The binder covers a patch on the SCP2 domain of mouse peroxisomal multifunctional enzyme type 2, where helices bearing hydrophobic side chains meet short loops and strands bearing positive charges. It is an antibody Fv, and its residues are numbered sequentially along each chain, without an antibody numbering scheme. Every structure and effect described here comes from computer prediction, and none has been confirmed by experiment.

Target sequence: SALVFGEIGRRLKSVGREVVKKANAVFEWHITKGGTVAAKWTIDLKSGSGEVYQGPAKGSADVTIIISDEDFMEVVFGKLDPQKAFFSGRLKARGNIMLSQKLQMILKDYAKL

Starting design: VH: QVQLVQSGAEVKKPGASVKVSCKAFGYTFTDDIMHWVRQAPGQGLEWVGWIEFYDGKTNYAQKFQGRVTMTRDTSISTAYMELSRLRSDDTAVYYCARMRGGTGNLGIWGQGTMVTVSS VL: DIQMTQSPSSVSASVGDRVTIACRASESIYIFLNWYQQRPGKAPQLLIYAASTEASGVPSRFSGSGSGTDFTLTINSLQPEDFATYYCQQIANPPLTFGGGTKLEIK

This is the structural model for those sequences.
């Protein structure tokens, strides 16, 4: 999953202002392996051209997403719908869960290439 | 099956504090949220706040900011809600409840704890 | 805060009747809405989540519909055990507010 977050960070350098306008939120990610949090990442799309960094949000997150590394990759590759994942318990979210509707935009359009 | 068992009824005077416990049985958790909801006699349901079991982060309704403290002890699967500077209009049944996305067990509720505040 | 407006506040009905309860959100909550049943003296029980999905063990006579701001709980062919108070709750964004409740009474 770290490579995907890195790729999102690189894409923000060129399209970040547009993505910030559409998302206007801070997403904190807890990536799990074997039921245990293995890594935390933050996608900050609330100001400027956006930022991706490892670790919890420096301020407050608008939504916290908890997902296994395997399921995260399935979402990135479009094999797992985030809304269905939420209702099946494969993706857990806390805070403003309306933002889960923006996950496909963030992961699909900006993670590839 | 998952069950939430709350501490017993409390009678308190105005200005005192109360601490209600909620123990979870039949479930091991690290990524769950415990909600607290209250209901004054003859009234509707009112969300008080939540605590995340994993890291203890809380979210309180503004009405209770500064008077409520939610904590948890993961070693005994127990959540706590403490309400300070009690007033007569804090008289209510206080419920703990779990909401877990996508499982068949959404909305598991404790039996409720009556807190009576009277002079 | 997202305000939840529930109507009617009470309704009288007979066993076998069909009852519809409405819930409106002050802003879009997509499908992040739950319905609860509360019998007198008991804790609330989840009936419907995701606006229209029945919780485990809930009789098929209960159904939910809606998305966005307007939601409906329908109870077909009322049974004696259905006389209770019903609440909607949005779970889209804290504070996770409830509707004011609808008391369903036997006629």
């Amino acid at each position: 999953s770290a490579l995907v977050f890195g790729e999102i960070g690189r894409r923000l350098k060129s399209v970040g202002r547009e993505v910030v306008k559409k998302a206007n939120a801070v997403f904190e990610w807890h990536i799990t392996k074997g039921g245990t949090v293995a890594a935390k990442w933050t996608i900050d799309l609330k100001s400027g051209s956006g930022e991706v960094y490892q670790g919890p949000a420096k301020g407050s997150a608008d939504v916290t997403i908890i997902i296994s590394d395997e399921d995260f990759m399935e979402v990135v590759f479009g094999k797992l719908d985030p809304q269905k994942a939420f209702f099946s318990g494969r993706l857990k979210a806390r805070g403003n869960i309306m933002l889960s509707q923006k996950l496909q935009m963030i992961l699909k359009d900006y993670a590839k290439l | 099956q998952v069950q939430l068992v709350q501490s017993g009824a409390e009678v308190k005077k105005p200005g005192a504090s109360v601490k209600v416990s909620c123990k979870a049985f039949g479930y091991t958790f690290t990524d769950d949220i415990m909600h607290w909801v209250r209901q004054a006699p003859g009234q509707g349901l009112e969300w008080v706040g939540w605590i995340e079991f994993y890291d203890g982060k809380t979210n309180y309704a503004q009405k209770f900011q500064g008077r409520v403290t939610m904590t948890r002890d993961t070693s005994i699967s127990t959540a706590y809600m403490e309400l300070s500077r009690l007033r007569s209009d804090d008289t209510a049944v206080y419920y703990c409840a779990r909401m877990r996305g996508g499982t068949g067990n959404l909305g598991i509720w404790g039996q409720g704890t009556m807190v009576t505040v009277s002079s | 805060d997202i305000q939840m407006t529930q109507s009617p506040s009470s309704v009288s009905a007979s066993v076998g009747d069909r009852v519809t309860i409405a819930c409106r959100a002050s802003e879009s909550i997509y499908i992040f809405l739950n319905w609860y049943q509360q019998r007198p003296g008991k804790a609330p029980q989840l009936l419907i989540y995701a606006a229209s999905t029945e919780a485990s063990g809930v009789p098929s006579r209960f159904s939910g519909s809606g998305s966005g701001t307007d939601f409906t709980l329908t109870i077909n062919s009322l049974q004696p055990e259905d006389f209770a108070t019903y609440y909607c709750q949005q779970i889209a964004n804290p504070p996770l507010t409830f509707g004011g409740g609808t008391k369903l009474e036997i006629k």

## Four loop positions

What happens with heavy-chain I to E at position 33 and G to T at 102, plus light-chain S to M at 28 and A to F at 92? Heavy-chain I33 rests against target R94, and G102 grazes target F86 and G89. Light-chain S28 brushes target M98, while A92 contacts it and forms a backbone hydrogen bond with target I97.

Computed binding goes down, so the start remains the working design. The complex is too uncertain to show which mutation matters.

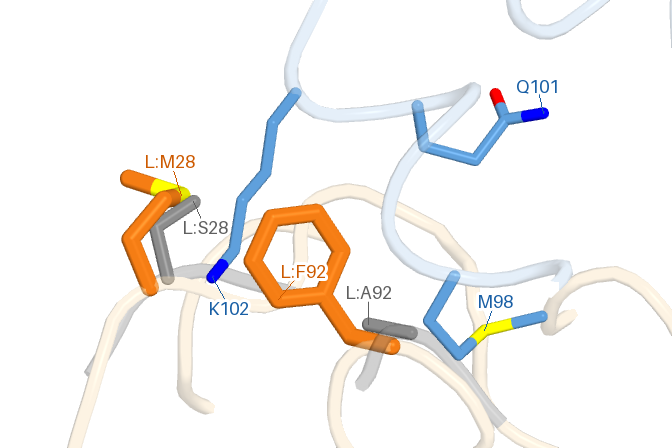
Light-chain A92 to F and S28 to M appear near target M98, Q101 and K102, with old side chains gray, new ones orange and target residues blue. The close-ups each come from a single predicted structure, whose polar contacts are dashed; the text counts only contacts that most of the models share.

## Two glycines and two light-chain sites

How does a design fare with heavy-chain G to P at position 101 and G to S at 102, plus light-chain I to K at 31 and A to N at 92? Both glycines skim the target around G89. Light-chain I31 contacts target F87, and A92 meets target I97 and M98.

The set is predicted to be deleterious and is dropped. No reliable structure emerges to explain why.

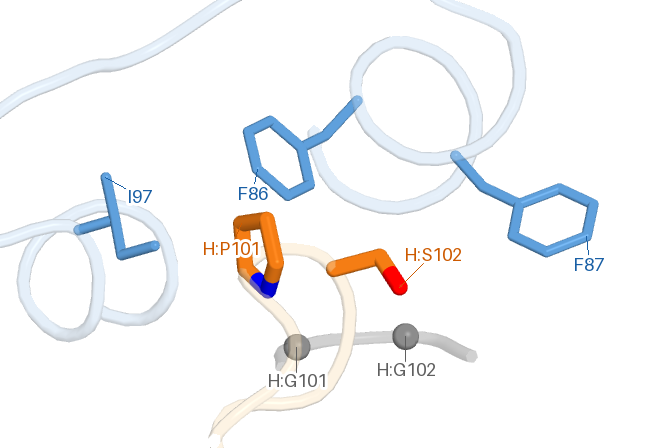
Heavy-chain G101 to P and G102 to S, with target F86, F87 and I97.

## Light-chain position 94

What about light-chain P to Y at position 94, where proline lies against target G95?

This is expected to reduce affinity, so proline stays. The new contacts are uncertain, but tyrosine may be too bulky, or the loop may need proline's rigidity.

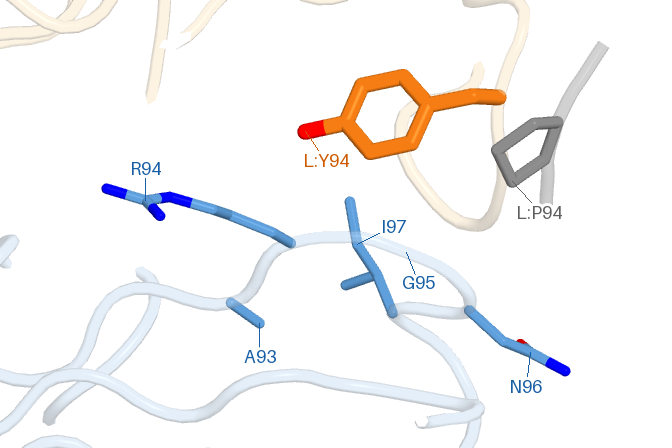
Light-chain P94 to Y, with target A93 through I97.

## Two glutamates and the third heavy-chain loop

What follows from heavy-chain E to D at position 52, G to S at 102 and T to R at 103, plus light-chain E to L at 54? Heavy-chain E52 forms a salt bridge with target R94, G102 grazes target F86 and G89, and T103 brushes target F87. Light-chain E54 has no lasting contact.

Computed binding goes up sharply, and all four mutations enter the working design. Heavy-chain D52 bridges both target K92 and R94, heavy-chain I33 shifts to target K92, and heavy-chain Y54 gains a hydrogen bond to target H30. The other new residues make little or no contact. The shorter acid may fit better between the two positive charges, though no design isolates its effect.

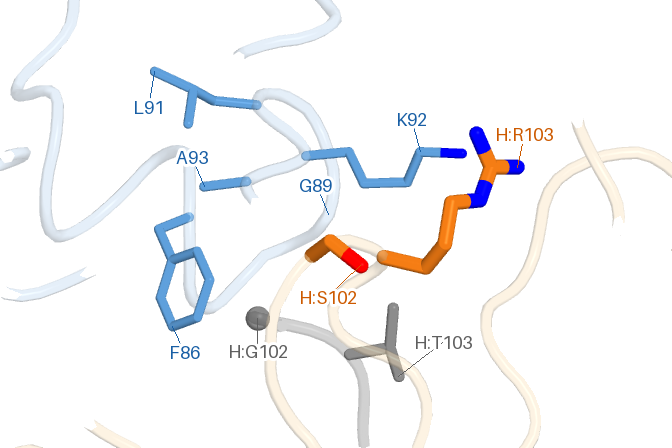
Heavy-chain G102 to S and T103 to R, with target F86, G89 and K92.

## Two tyrosines and two other sites

What comes of heavy-chain Y to E at position 54 and S to M at 102, plus light-chain Y to S at 30 and I to K at 31? Heavy-chain Y54 contacts target H30, V37 and I66, while S102 makes only glancing contact. Light-chain Y30 covers target Q83, M98 and Q101, and I31 meets target F87.

The combination is predicted to be neutral and is not kept. Heavy-chain E54 and M102 both reach target K92, and light-chain S30 hydrogen-bonds to target Q101, but light-chain K31 scarcely reaches target F87. Gains and losses may cancel.

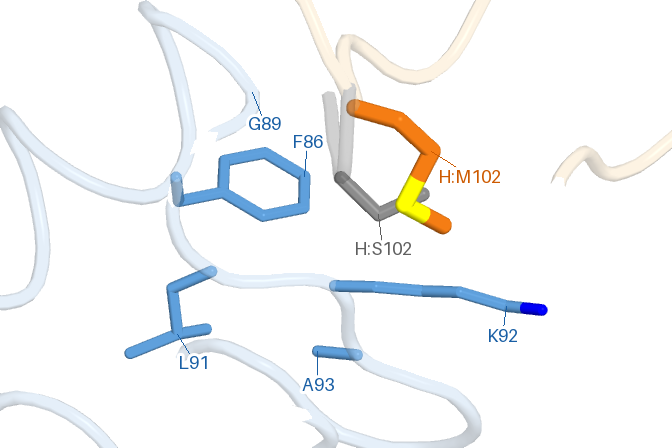
Heavy-chain S102 to M, with target F86, G89 and K92.

## Light-chain position 50

What does light-chain A to L at position 50 do, given that alanine sits against target F87?

It is predicted to be very harmful, and alanine stays. Leucine contacts target Q83 and F87, but heavy-chain D52 loses its salt bridge to target K92. The added bulk may shift the whole binder.

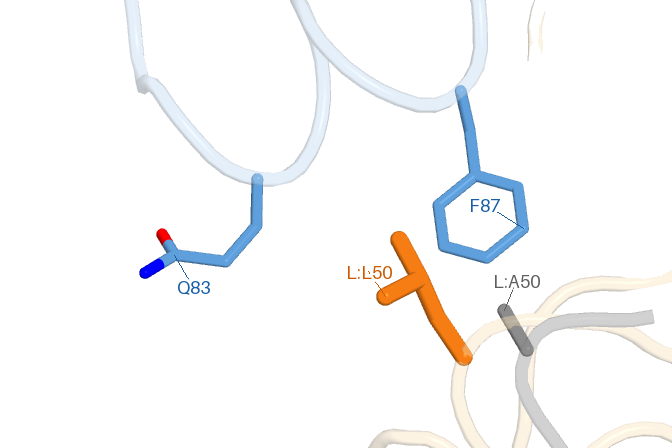
Light-chain A50 to L, with target Q83 and F87.

## Light-chain position 32

How about light-chain F to N at position 32, whose ring nestles among target F86, F87, I97 and M98?

Computed binding goes down steeply, so phenylalanine remains. The binder cannot be placed reliably, and a small polar amide is probably a poor substitute in this hydrophobic cluster.

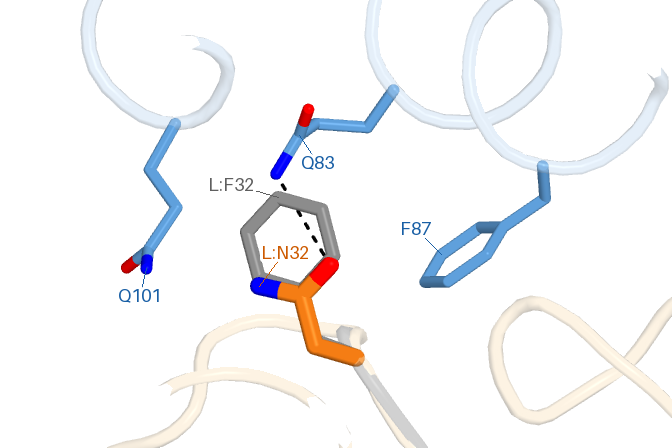
Light-chain F32 to N, with target Q83, F87 and Q101.

## Light-chain position 30

What happens when light-chain Y to S at position 30 comes alone, removing the ring that covers target Q83, M98 and Q101?

The mutation is expected to enhance affinity and joins the working design. Serine keeps contact with target M98 and hydrogen-bonds to Q101, while light-chain I31 now reaches target Q83. A small hydroxyl side chain seems to suit these glutamines.

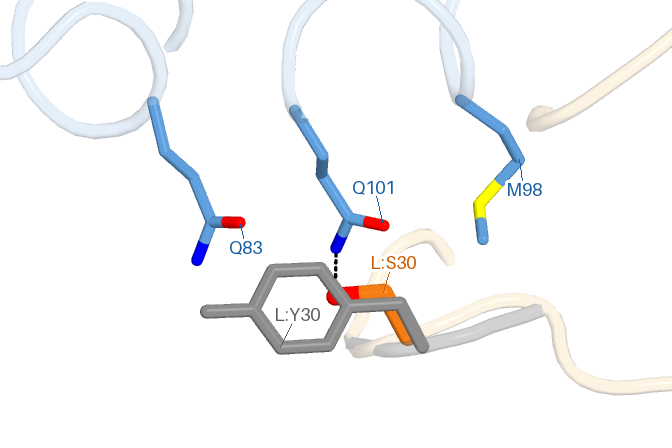
Light-chain Y30 to S, with target Q83, M98 and Q101.

## Two sites on each chain

What is the effect of heavy-chain Y to E at position 54 and R to L at 100, plus light-chain I to T at 91 and A to S at 92? Heavy-chain Y54 touches target V37, and R100 has no stable partner. Light-chain I91 grazes target I97, and A92 meets target I97 and M98.

This design is predicted to be strongly deleterious and is set aside. Its structure is unreliable, leaving the cause open.

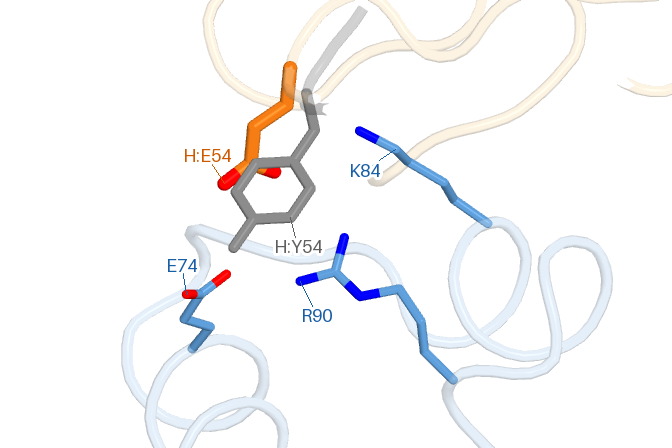
Heavy-chain Y54 to E, with target E74, K84 and R90.

## Leucine at heavy-chain position 101

What does heavy-chain G to L at position 101 bring, where glycine just skims target F86 and G89?

It is expected to reduce affinity greatly, so glycine stays. Leucine lies against target K92 and R94 and forms a backbone hydrogen bond with A93, but heavy-chain D52 loses its bridge to target K92. The new contacts may displace a more valuable one.

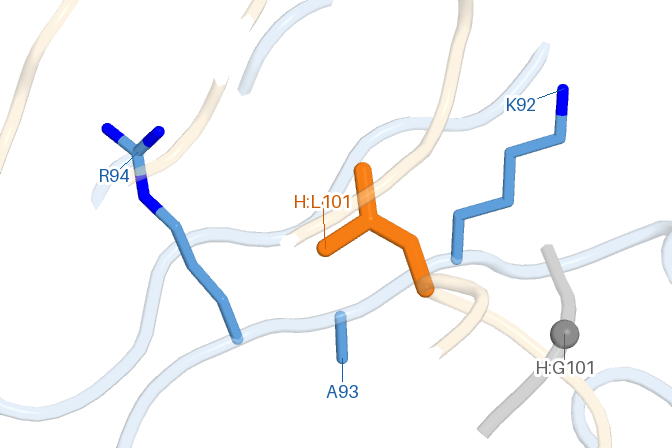
Heavy-chain G101 to L, with target K92, A93 and R94.

## Light-chain position 92

How does light-chain A to N at position 92 fare alone? Alanine touches target M98 and shares a backbone hydrogen bond with target I97.

Computed binding goes far down, and the mutation is dropped. The new arrangement is uncertain, but backbones this close may leave little room for a larger side chain.

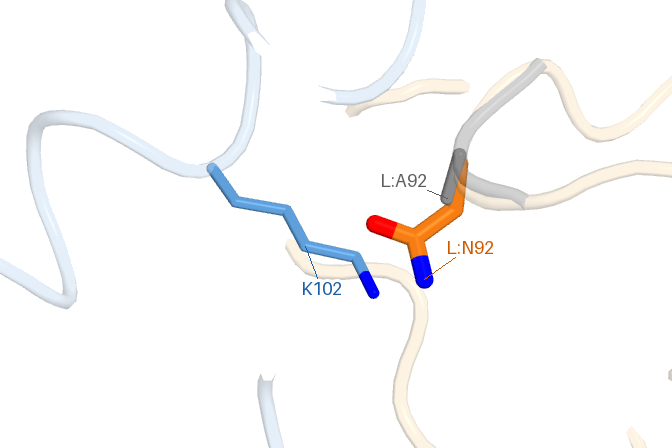
Light-chain A92 to N, with target K102.

## One heavy-chain and three light-chain sites

What about heavy-chain R to W at position 100, with light-chain I to F at 29, A to I at 92 and N to H at 93? The arginine has no regular contact. Light-chain I29 brushes target M98, A92 meets target I97 and M98, and N93 rests on target N96.

Together they are predicted to be very harmful, and none is kept. No dependable complex emerges. Crowding at light-chain position 92 is plausible, but any of the four could contribute.

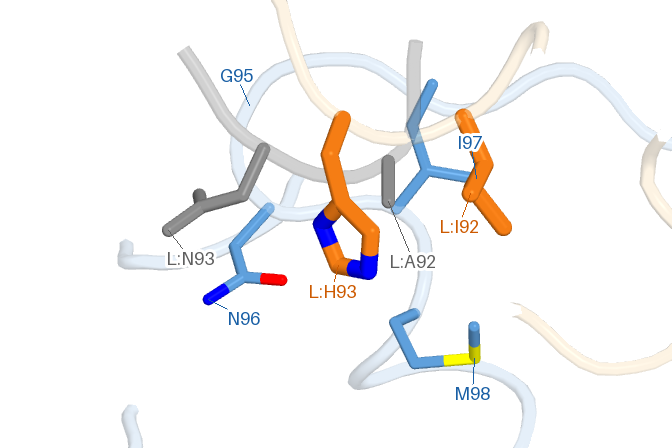
Light-chain A92 to I and N93 to H, with target G95 through M98.

## Heavy-chain position 55

What results from heavy-chain D to W at position 55, where aspartate forms a salt bridge with target R94?

A large drop in affinity is expected, so aspartate remains. Tryptophan's placement is unclear, but it cannot supply the negative charge that probably helps hold this arginine.

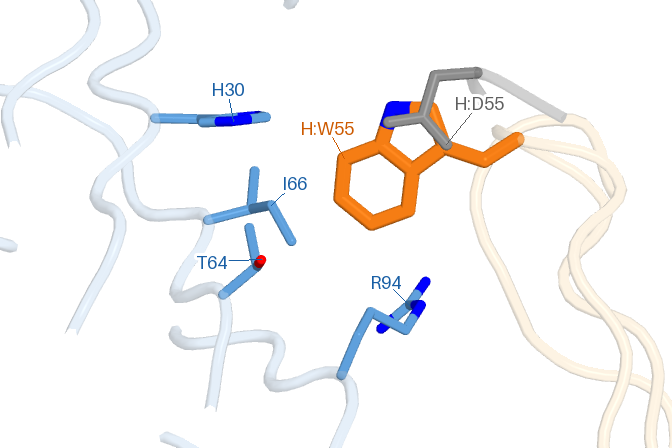
Heavy-chain D55 to W, with target H30, T64, I66 and R94.

## Heavy-chain position 100

What does heavy-chain R to I at position 100 do, when arginine has no consistent target contact?

It is predicted to be beneficial and is carried forward. Isoleucine settles against target F86, and light-chain I91 gains contact with target F87, although light-chain S30 loses its bond to target Q101. A compact hydrophobic side chain likely complements these rings better than a charged one.

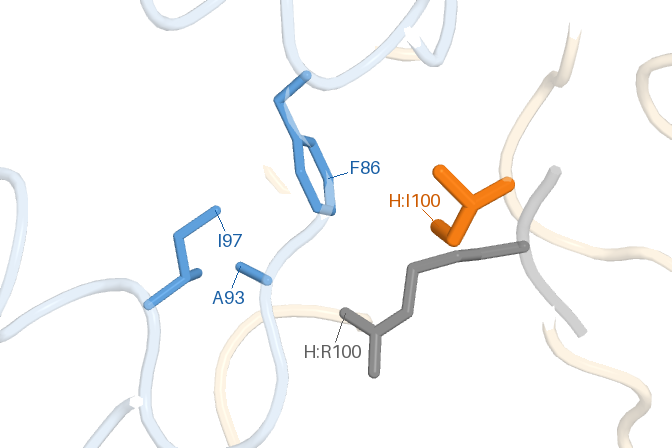
Heavy-chain R100 to I, with target F86, A93 and I97.

## Light-chain position 93

What comes of light-chain N to Q at position 93, lengthening the amide that rests on target N96?

Computed binding stays about level, and the working design is unchanged. Glutamine touches the same residue, suggesting that either length fits.

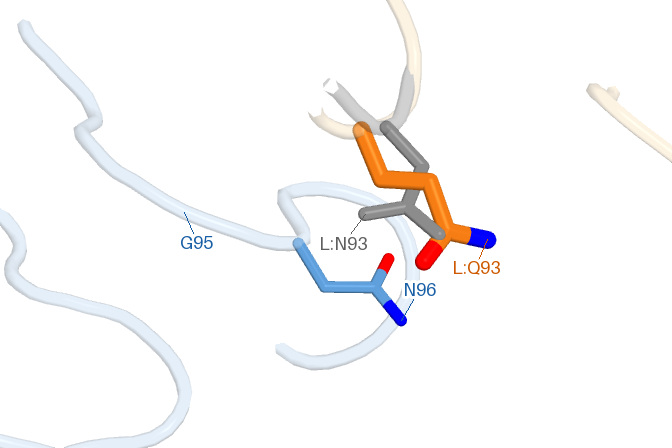
Light-chain N93 to Q, with target G95 and N96.

## Threonine at heavy-chain position 101

How about heavy-chain G to T at position 101, where glycine now grazes target F86, F87 and G89?

The mutation is predicted to be harmless but brings no gain, so it is not kept. Threonine brushes target S88 and G89 and, unlike leucine, appears to leave the salt bridges undisturbed.

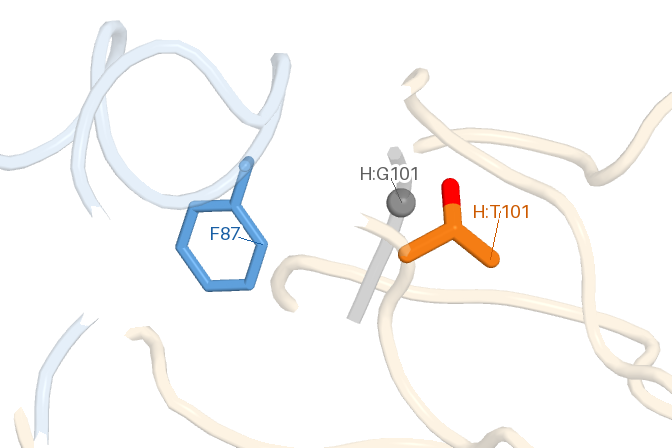
Heavy-chain G101 to T, with target F87.

## Four sites in three loops

What follows from heavy-chain G to D at position 101 and S to F at 102, plus light-chain F to Y at 32 and N to A at 93? The heavy-chain pair skims the target around G89. Light-chain F32 contacts target F86, F87, I97, M98 and Q101, and N93 touches target N96.

Computed binding goes down sharply, and the set is dropped. Light-chain Y32 keeps the ring's contacts and hydrogen-bonds to target Q83 and Q101, while heavy-chain F102 meets target F87. However, heavy-chain Y54 loses contact with target T36 and its bond to V37, and light-chain I91 leaves target F87. These losses may outweigh the gains, but cannot be assigned to one mutation.

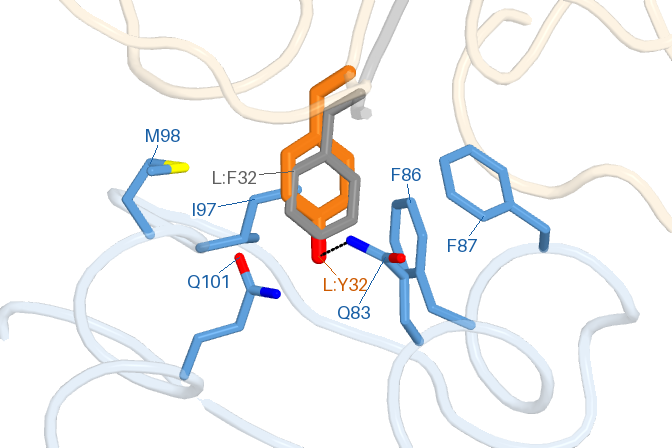
Light-chain F32 to Y, with target Q83, F86, F87 and Q101.

## What does this target want from a binder?

The best design has far stronger predicted binding than the start. It carries heavy-chain D52, I100, S102 and R103, with light-chain S30 and L54.

Its sequence: VH: QVQLVQSGAEVKKPGASVKVSCKAFGYTFTDDIMHWVRQAPGQGLEWVGWIDFYDGKTNYAQKFQGRVTMTRDTSISTAYMELSRLRSDDTAVYYCARMIGSRGNLGIWGQGTMVTVSS VL: DIQMTQSPSSVSASVGDRVTIACRASESISIFLNWYQQRPGKAPQLLIYAASTLASGVPSRFSGSGSGTDFTLTINSLQPEDFATYYCQQIANPPLTFGGGTKLEIK

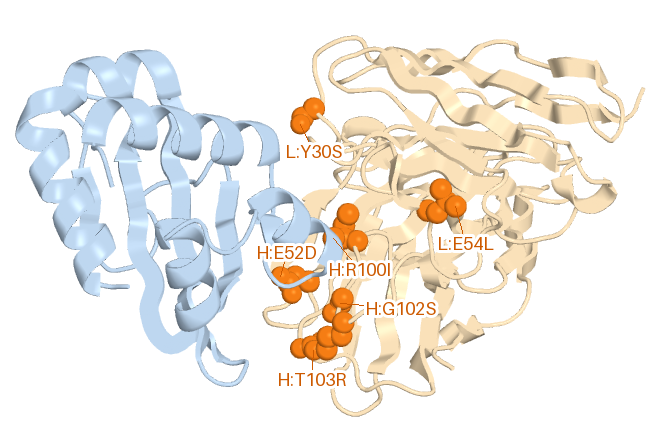
The whole final complex, with the target pale blue, the binder pale orange and side chains that differ from the start as orange spheres.

The predictions favor hydrophobic cover for target F86, F87, I97 and M98, centered on the ring of light-chain F32 and extended by heavy-chain I100. Beside it, they favor a small polar residue at light-chain position 30. For target K92 and R94, they favor short acids at heavy-chain positions 52 and 55, with heavy-chain Y54 lying along target T36 and V37.

Where the fit is close, they favor alanine at light-chain positions 50 and 92, proline at light-chain 94, and glycine or threonine at heavy-chain 101. They argue against bulky residues at those sites, against removing the central ring, and against extra contacts that come at the cost of the aspartates' salt bridges.